The target was the KEOPS complex Cgi121-like subunit: MKTVATTTSIDDIDRFLTAIESISEATGATIQCFDADYVAGERHLRRAVDLAERARQQGTAIADDPAVEILLYAAGRRQINHALEMGVDVGETSVAGVVTGGDEAAAEKQLRESLGATTLDDTDSVELGEEETLRSFFDIADAELSVVDGDLERIILERVALLDVEK

The starting design was a minibinder of 66 residues: MEELLKRYAKNPRSFSIIMHALYLKAKEKGKVEEFNKLYEKLSEIYGDENFFSLEPLEELEKMIDS

The predicted pose of the binder on its target:
């Protein structure tokens, strides 16, 4: 698995997502991108990818498209309409992306090019997203956060794992 | 919408792309709550949480553009 994290400007979501689909076809990689404000870190994305791949191998996947399965697990949601809140937005936005399978090196390079991420401003690591956004989207109560001493990522990893159990 | 329908007809795997675009159109217009309510209604009608066909996509776009 490879990750990308950058700030970019997306003018046309149809064109961007079609470009991502084309990269996936050419490289054999599965590619999914997110609004970085909704991502808790690299471990959040790693768990979503691992559970989505496991569901596909076991024949228990929610969605036919592997990229959609990753989105559903990352959001901890069974329905795409709710998971799309954490999907890539238009305009100036921070994007976190994952690449898994196929020619991951080629797919990562082409994804960075599509995002306009050609500078050293790009990071190799996915950072914790926006705390109020994460708490609202994952429905994290004050009491839950207190139990883990403020560690949002730990709660979000649990939310992602619960989608697998609820199937 | 004509462009979305043409894309769907050429590649049925384009459902997620079309749904993402419709979601963002709803968000731009402040209609995400209406989008989600209609999605739930359509999910019940078609008997599937992520049912993919042209009719639900047309209904969602119609609500967004209303």
């Amino acid at each position: 698995m490879k990750t990308v994290a950058t700030t970019t400007s997306i003018d046309d979501i149809d064109r961007f997502l079609t470009a991502i689909e084309s990269i996936s076809e050419a490289t054999g990689a599965t590619i999914q991108c997110f609004d970085a404000d909704y991502v808790a870190g690299e471990r959040h994305l790693r768990r979503a990818v691992d559970l989505a791949e496991r569901a596909r191998q076991q024949g228990t996947a929610i969605a036919d498209d592997p990229a959609v399965e990753i989105l559903l697990y990352a959001a901890g949601r069974r329905q795409i309409n709710h998971a799309l809140e954490m999907g890539v937005d238009v305009g100036e936005t921070s994007v976190a992306g994952v690449v898994t399978g196929g020619d991951e090196a080629a797919a990562e390079k082409q994804l960075r090019e599509s995002l306009g991420a050609t500078t050293l401003d790009d990071t190799d690591s996915v950072e914790l997203g926006e705390e109020e956004t994460l708490r609202s989207f994952f429905d994290i109560a004050d009491a839950e956060l207190s139990v883990v001493d403020g560690d949002l990522e730990r709660i979000i990893l649990e939310r992602v794992a619960l989608l697998d159990v609820e199937k | 919408m004509e462009e979305l329908l043409k894309r769907y007809a050429k590649n049925p795997r384009s459902f997620s792309i079309i749904m993402h675009a419709l979601y963002l159109k709803a968000k731009e217009k402040g209609k995400v709550e209406e989008f989600n309510k209609l999605y739930e209604k359509l999910s019940e009608i078609y008997g599937d949480e992520n049912f993919f066909s042209l009719e639900p996509l047309e209904e969602l776009e119609k609500m967004i553009d209303s």

The site combined nonpolar target residues, including I13, L17, I80 and L84, with polar ones such as E21, R78, N81 and D89. The binder's second helix lay across the nonpolar patch, while its third helix and the following loop met the target around R78 to N81. All structures and binding outcomes here were computed, not measured. Each design was made from the best one so far, the incumbent, and compared with it; substitutions always refer to the binder.

The first design, M19V/K27Y, altered the second helix, where M19 had rested against target I80 and L84 and K27 had formed a salt bridge with target D89. The variant was predicted to bind the target far worse. It could not be placed on the target with confidence, so its contacts were unknown. A shortened nonpolar side chain and a lost charge pair were both plausible causes.

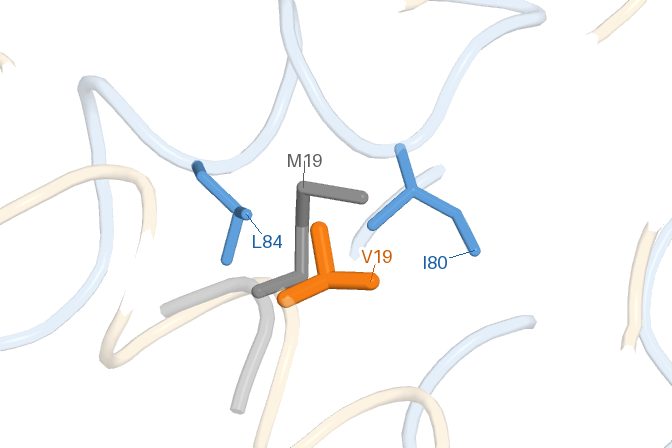
M19V beside target I80 and L84, with the old side chain gray, the new one orange and target residues blue. Dashes in these pictures mark polar contacts in a single prediction; only those that persist from model to model count as bonds in the text.

S16P replaced a serine in the second helix that had only grazed target D65, V68 and I80. There was reason to expect that it made binding stronger, and it became the incumbent. The proline settled against D65 and V68, while binder R7 gained a hydrogen bond to target T18 and binder N11 lost one to target E21. Proline often disrupts helices, but here its compact ring probably filled space that serine had left open.

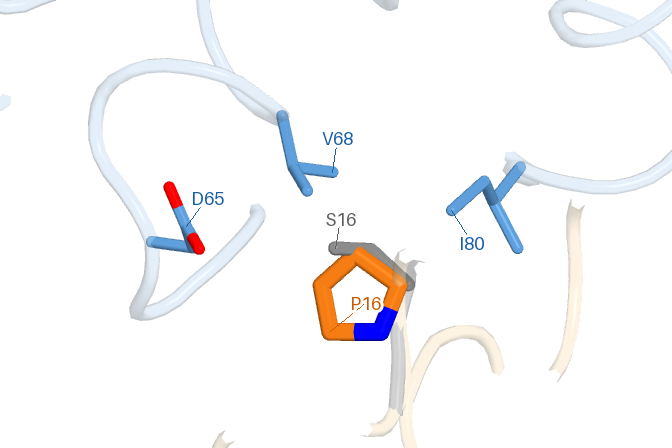
S16P with target D65, V68 and I80.

In L24F/E40M, the original leucine had touched target I13 and D89, and the glutamate, in the third helix, had hydrogen-bonded to target H82. The variant showed greatly reduced binding in the prediction. The binder shifted, with F24 lying against target G87, V88 and D89 and M40 just brushing target Q79. The ring may have been too bulky for the leucine's place, although the lost hydrogen bond could also have contributed.

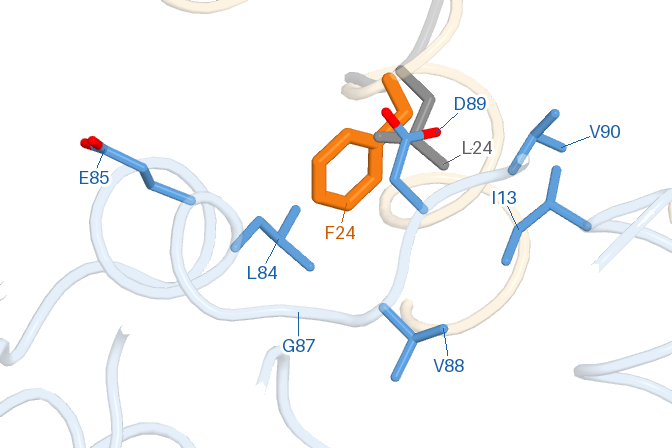
L24F among target residues including I13, G87, V88 and D89.

F35H exchanged a third-helix ring that had made only light contact with target N81 in the incumbent. The predicted outlook for binding was likely neutral, and the incumbent stayed. Histidine touched N81 just as lightly, and binder M19 lost contact with target L84. Position 35 seemed too peripheral for the ring's polarity to matter much.

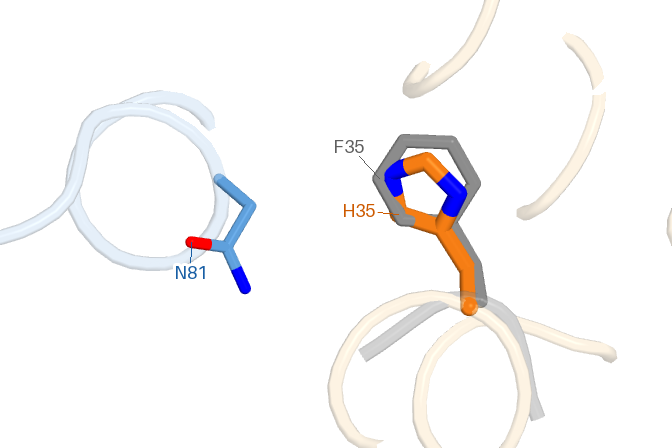
F35H next to target N81.

I17F/K27E changed an isoleucine in the second helix that had lain against target L17 and E21, along with the lysine paired with target D89. This variant was predicted to bind worse. F17 kept L17 but traded E21 for target D14, and E27 put a negative charge near D89. Turning attraction into repulsion was a likely cost, though it could not be separated from the effect of the larger ring.

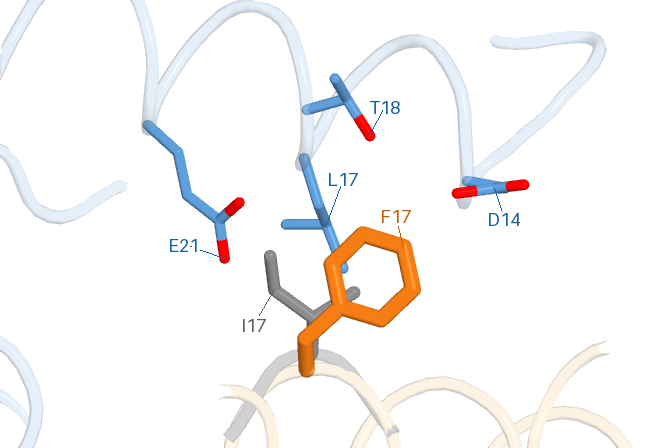
I17F with target D14, L17, T18 and E21.

P16S/E49W removed the proline from target D65 and V68 and replaced a loop glutamate that had formed a salt bridge with target R78 and touched Q79. The pair was expected to make binding weaker. The tryptophan spread over target I62, A63, V68, L72 and I80, but the serine made little contact, and binder N50 lost its hydrogen bonds to the target backbone. The new nonpolar contacts apparently did not repay the loss of the proline and the loop's polar interactions.

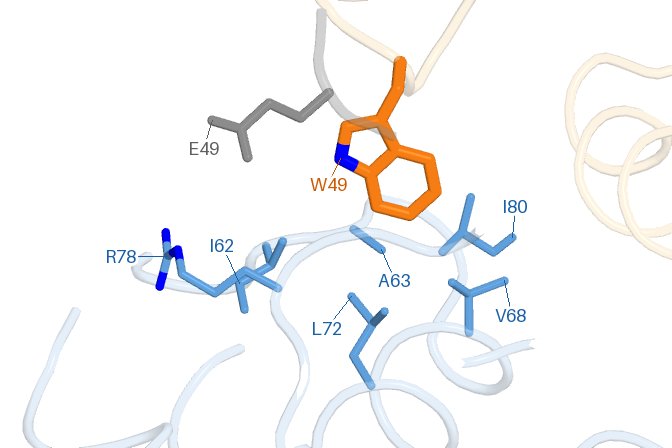
E49W with target I62, A63, V68, L72, R78 and I80, the old binder laid onto the new pose.

A21V/K37E involved a second-helix alanine that had scarcely reached target I13 and a third-helix lysine with no lasting target contact. The variant showed improved predicted binding, and both substitutions joined S16P in the incumbent. V21 rested against target D14, while E37 found no steady partner; contacts of binder H20 with target I13 and binder E49 with target Q79 lapsed. Valine's added bulk was the more visible explanation, but neither substitution was tested alone.

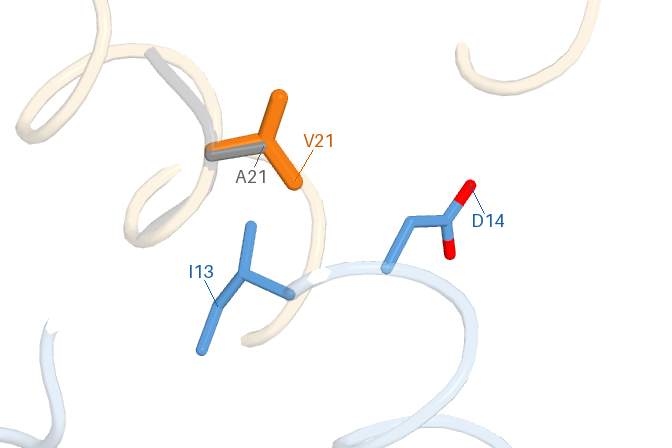
A21V beside target I13 and D14.

In R13K/E40D, the arginine in the second helix had lacked a stable partner on the target, and the glutamate had bonded to target H82. The computed outlook was for little change in binding, so neither was kept. K13 remained unengaged, and D40 hydrogen-bonded to target Q79 instead. One polar contact may have stood in for another. Binder F15 also parted from target I80, which suggested that this contact was dispensable.

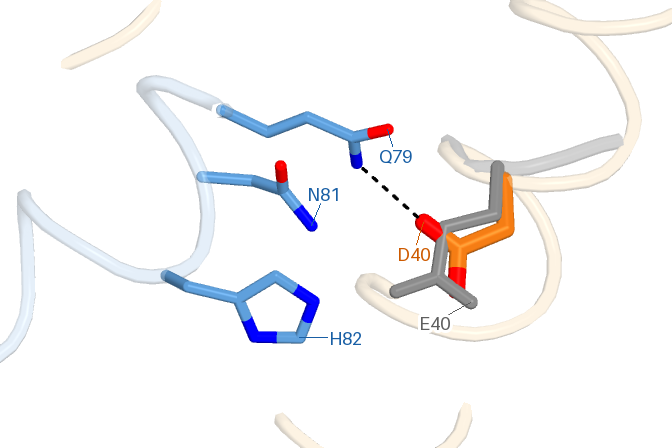
E40D with target Q79, N81 and H82.

R13H/Y39L changed the same arginine together with a third-helix tyrosine that had covered target I80 and N81. The variant was modelled as binding far worse. H13 only skimmed target E21 and D65, while L39 retained N81 but no longer reached I80. Losing the aromatic ring over I80 seemed the likelier cause, even though binder M19 gained contact there, but a cost from the histidine was not excluded.

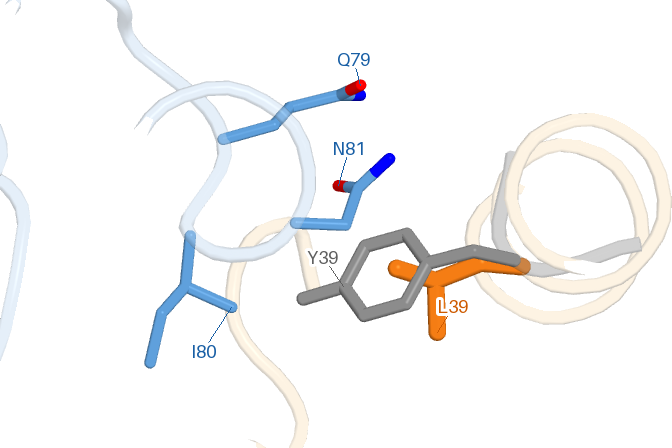
Y39L with target Q79, I80 and N81.

S43N enlarged a third-helix serine that had sat at the edge of contact with target Q79. There was reason to expect weaker binding from this substitution. The asparagine was equally marginal against Q79. Binder E49 regained Q79 and binder F15 lost target I80, but both changes had occurred harmlessly with R13K/E40D, so the contacts did not explain the result.

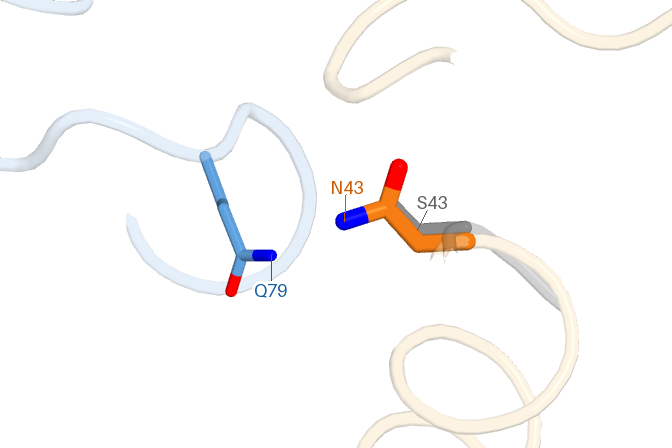
S43N near target Q79.

L24V shortened the leucine lying against target I13 and D89. The variant showed essentially unchanged binding in the model and was not carried forward. Valine held on to I13 and met target V90 in place of D89. Set beside the earlier phenylalanine, which had lost I13, this suggested that a modest aliphatic side chain able to reach I13 sufficed.

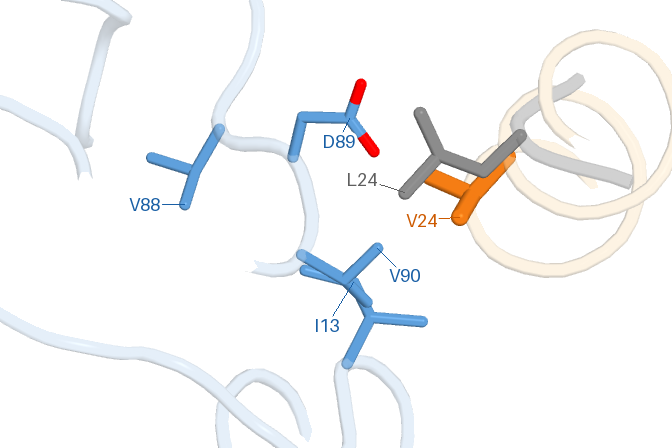
L24V with target I13, V88, D89 and V90.

I17Q/Y39L replaced the isoleucine on target L17 and E21 and the tyrosine on target I80 and N81. The predicted outlook for binding was strongly negative. Q17 kept only L17 and L39 only N81, and the hydrogen bonds from binder R7 to target T18 and binder E40 to target H82 disappeared. Y39L had now featured in two large losses, which cast suspicion on it, although a polar glutamine against a leucine could have added its own penalty.

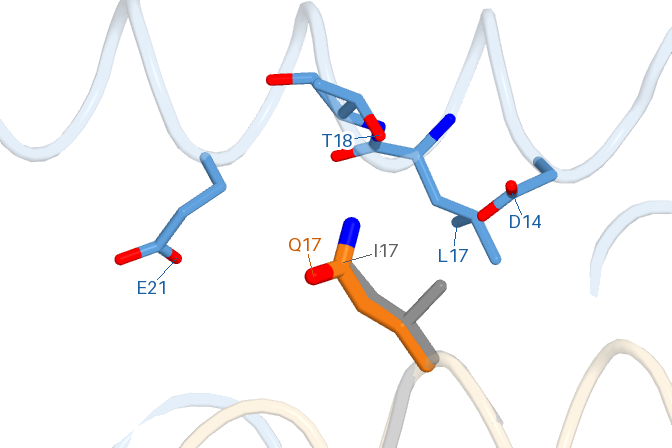
I17Q with target D14, L17, T18 and E21.

K62R altered a lysine in the fourth helix that had made no persistent contact with the target. The variant was predicted to bind about as well, and the incumbent stood. Arginine made no steady contact either; preserving a charge away from the interface presumably changed little that the target encountered.

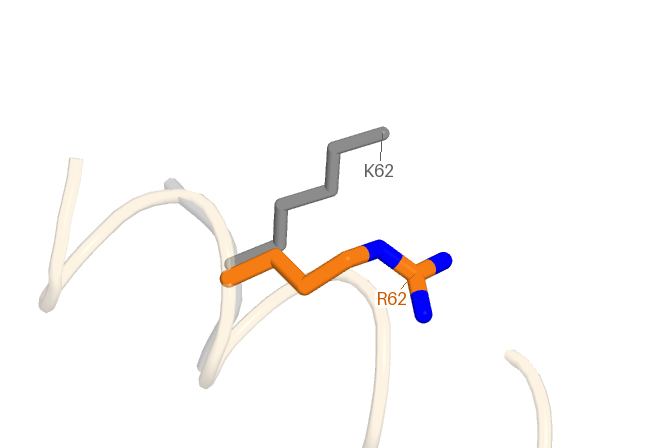
K62R, with no target residue close enough to be drawn.

P16F put an aromatic ring in place of the proline that had rested on target D65 and V68. The calculation gave reason to expect weaker binding. Phenylalanine reached target V68, L71, I80 and L84 but left D65, and binder R7 lost its bond to target T18, among other lapsed contacts. Since both the smaller serine and the larger phenylalanine fared worse than proline, shape or backbone rigidity probably mattered more here than reach.

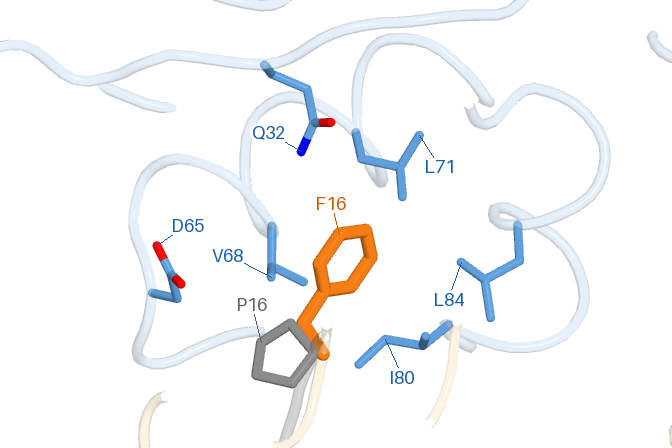
P16F among target residues including D65, V68, L71, I80 and L84.

N50L replaced the loop asparagine that had hydrogen-bonded to the backbone of target R78 and I80. The variant showed reduced computed binding. Leucine found no stable contact, and binder F15, P16 and M19 lost their respective contacts with target I80, D65 and L84. A hydrocarbon side chain cannot reproduce an amide's hydrogen bonds, so the loop had probably lost an anchor.

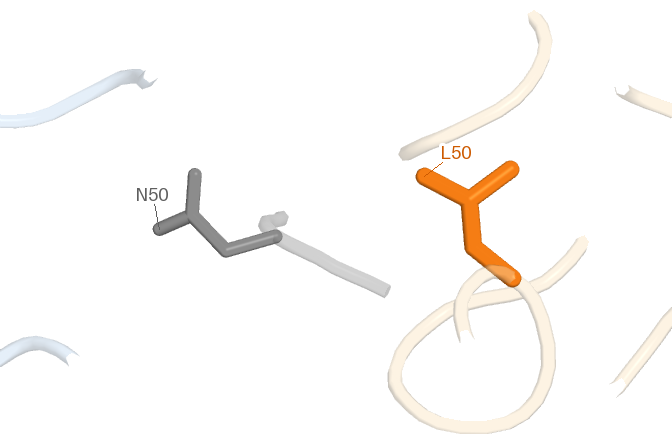
N50L, with the old binder laid onto the new pose and no target residue near enough to be drawn.

H20L changed a second-helix histidine that had nestled among target L17, L84, G87 and V88 and hydrogen-bonded to the backbone of V88. The modelled outlook was for much weaker binding. Leucine touched target I13, L17 and L84, but the hydrogen bond and the contacts with G87 and V88 were gone. Although lined with nonpolar side chains, this pocket apparently also needed a partner for its polar backbone.

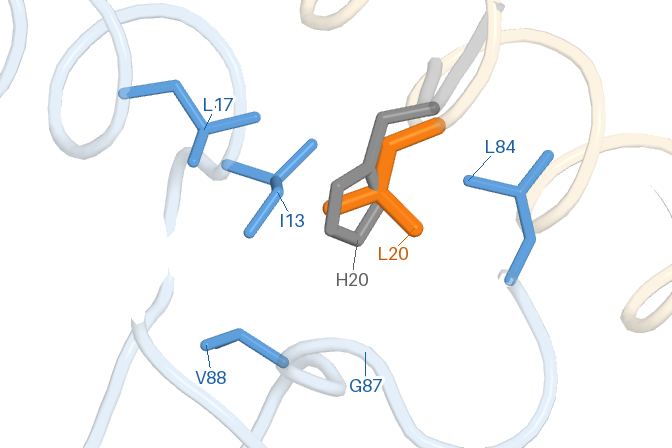
H20L with target I13, L17, L84, G87 and V88.

N36G/E40K altered the third helix, where N36 had hydrogen-bonded to target N81 and leaned on H82, and E40 had bonded to that same histidine. The variant was predicted to bind far worse. Glycine hardly reached N81, and lysine had no steady partner. The loss of these polar contacts was a reasonable explanation, perhaps compounded by glycine's tendency to loosen helices, but the share of each substitution was unknown.

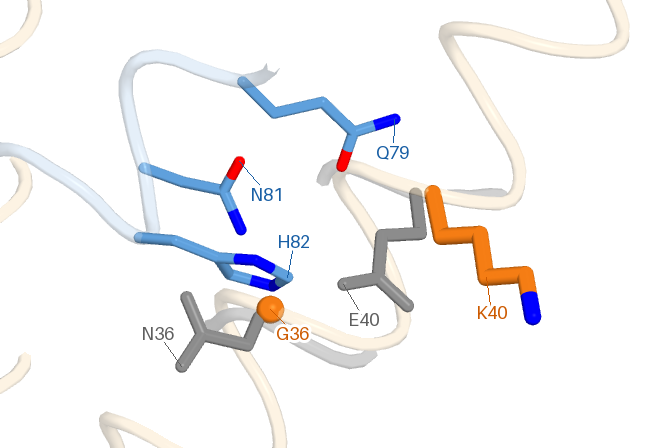
N36G/E40K with target Q79, N81 and H82.

The best design overall carried S16P/A21V/K37E and was predicted to bind better than the start, with a confidently modelled interface: MEELLKRYAKNPRSFPIIMHVLYLKAKEKGKVEEFNELYEKLSEIYGDENFFSLEPLEELEKMIDS

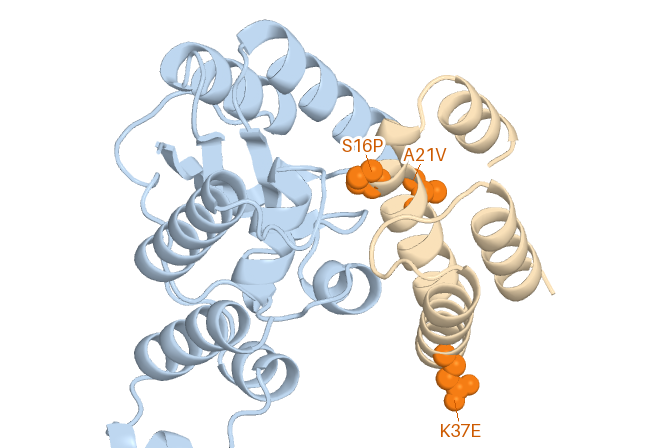
The final complex, with the target pale blue, the binder pale orange and side chains that differ from the start as orange spheres.

Against this target, the predictions favored a closely fitted second helix. Single substitutions supported a compact proline at binder position 16, against target D65 and V68, and a histidine at 20 that could both fill its pocket and bond to the backbone of target V88. Leucine or valine served at 24. Paired substitutions pointed, less firmly, to isoleucine at 17, methionine at 19, valine at 21 and a positive charge at 27 facing target D89.

Along target R78 to H82, the predictions favored hydrogen-bonding side chains: most clearly asparagine at binder position 50, and more tentatively asparagine at 36, an acidic residue at 40 and glutamate at 49, with tyrosine at 39 covering target I80. Binder positions 13, 35 and 62 tolerated similar side chains, whereas serine was preferred to asparagine at 43 for no evident reason. The changes to avoid were trading a backbone hydrogen bond for a nonpolar side chain, adding a large ring at 16 and possibly at 17 or 24, and probably placing a negative charge beside target D89.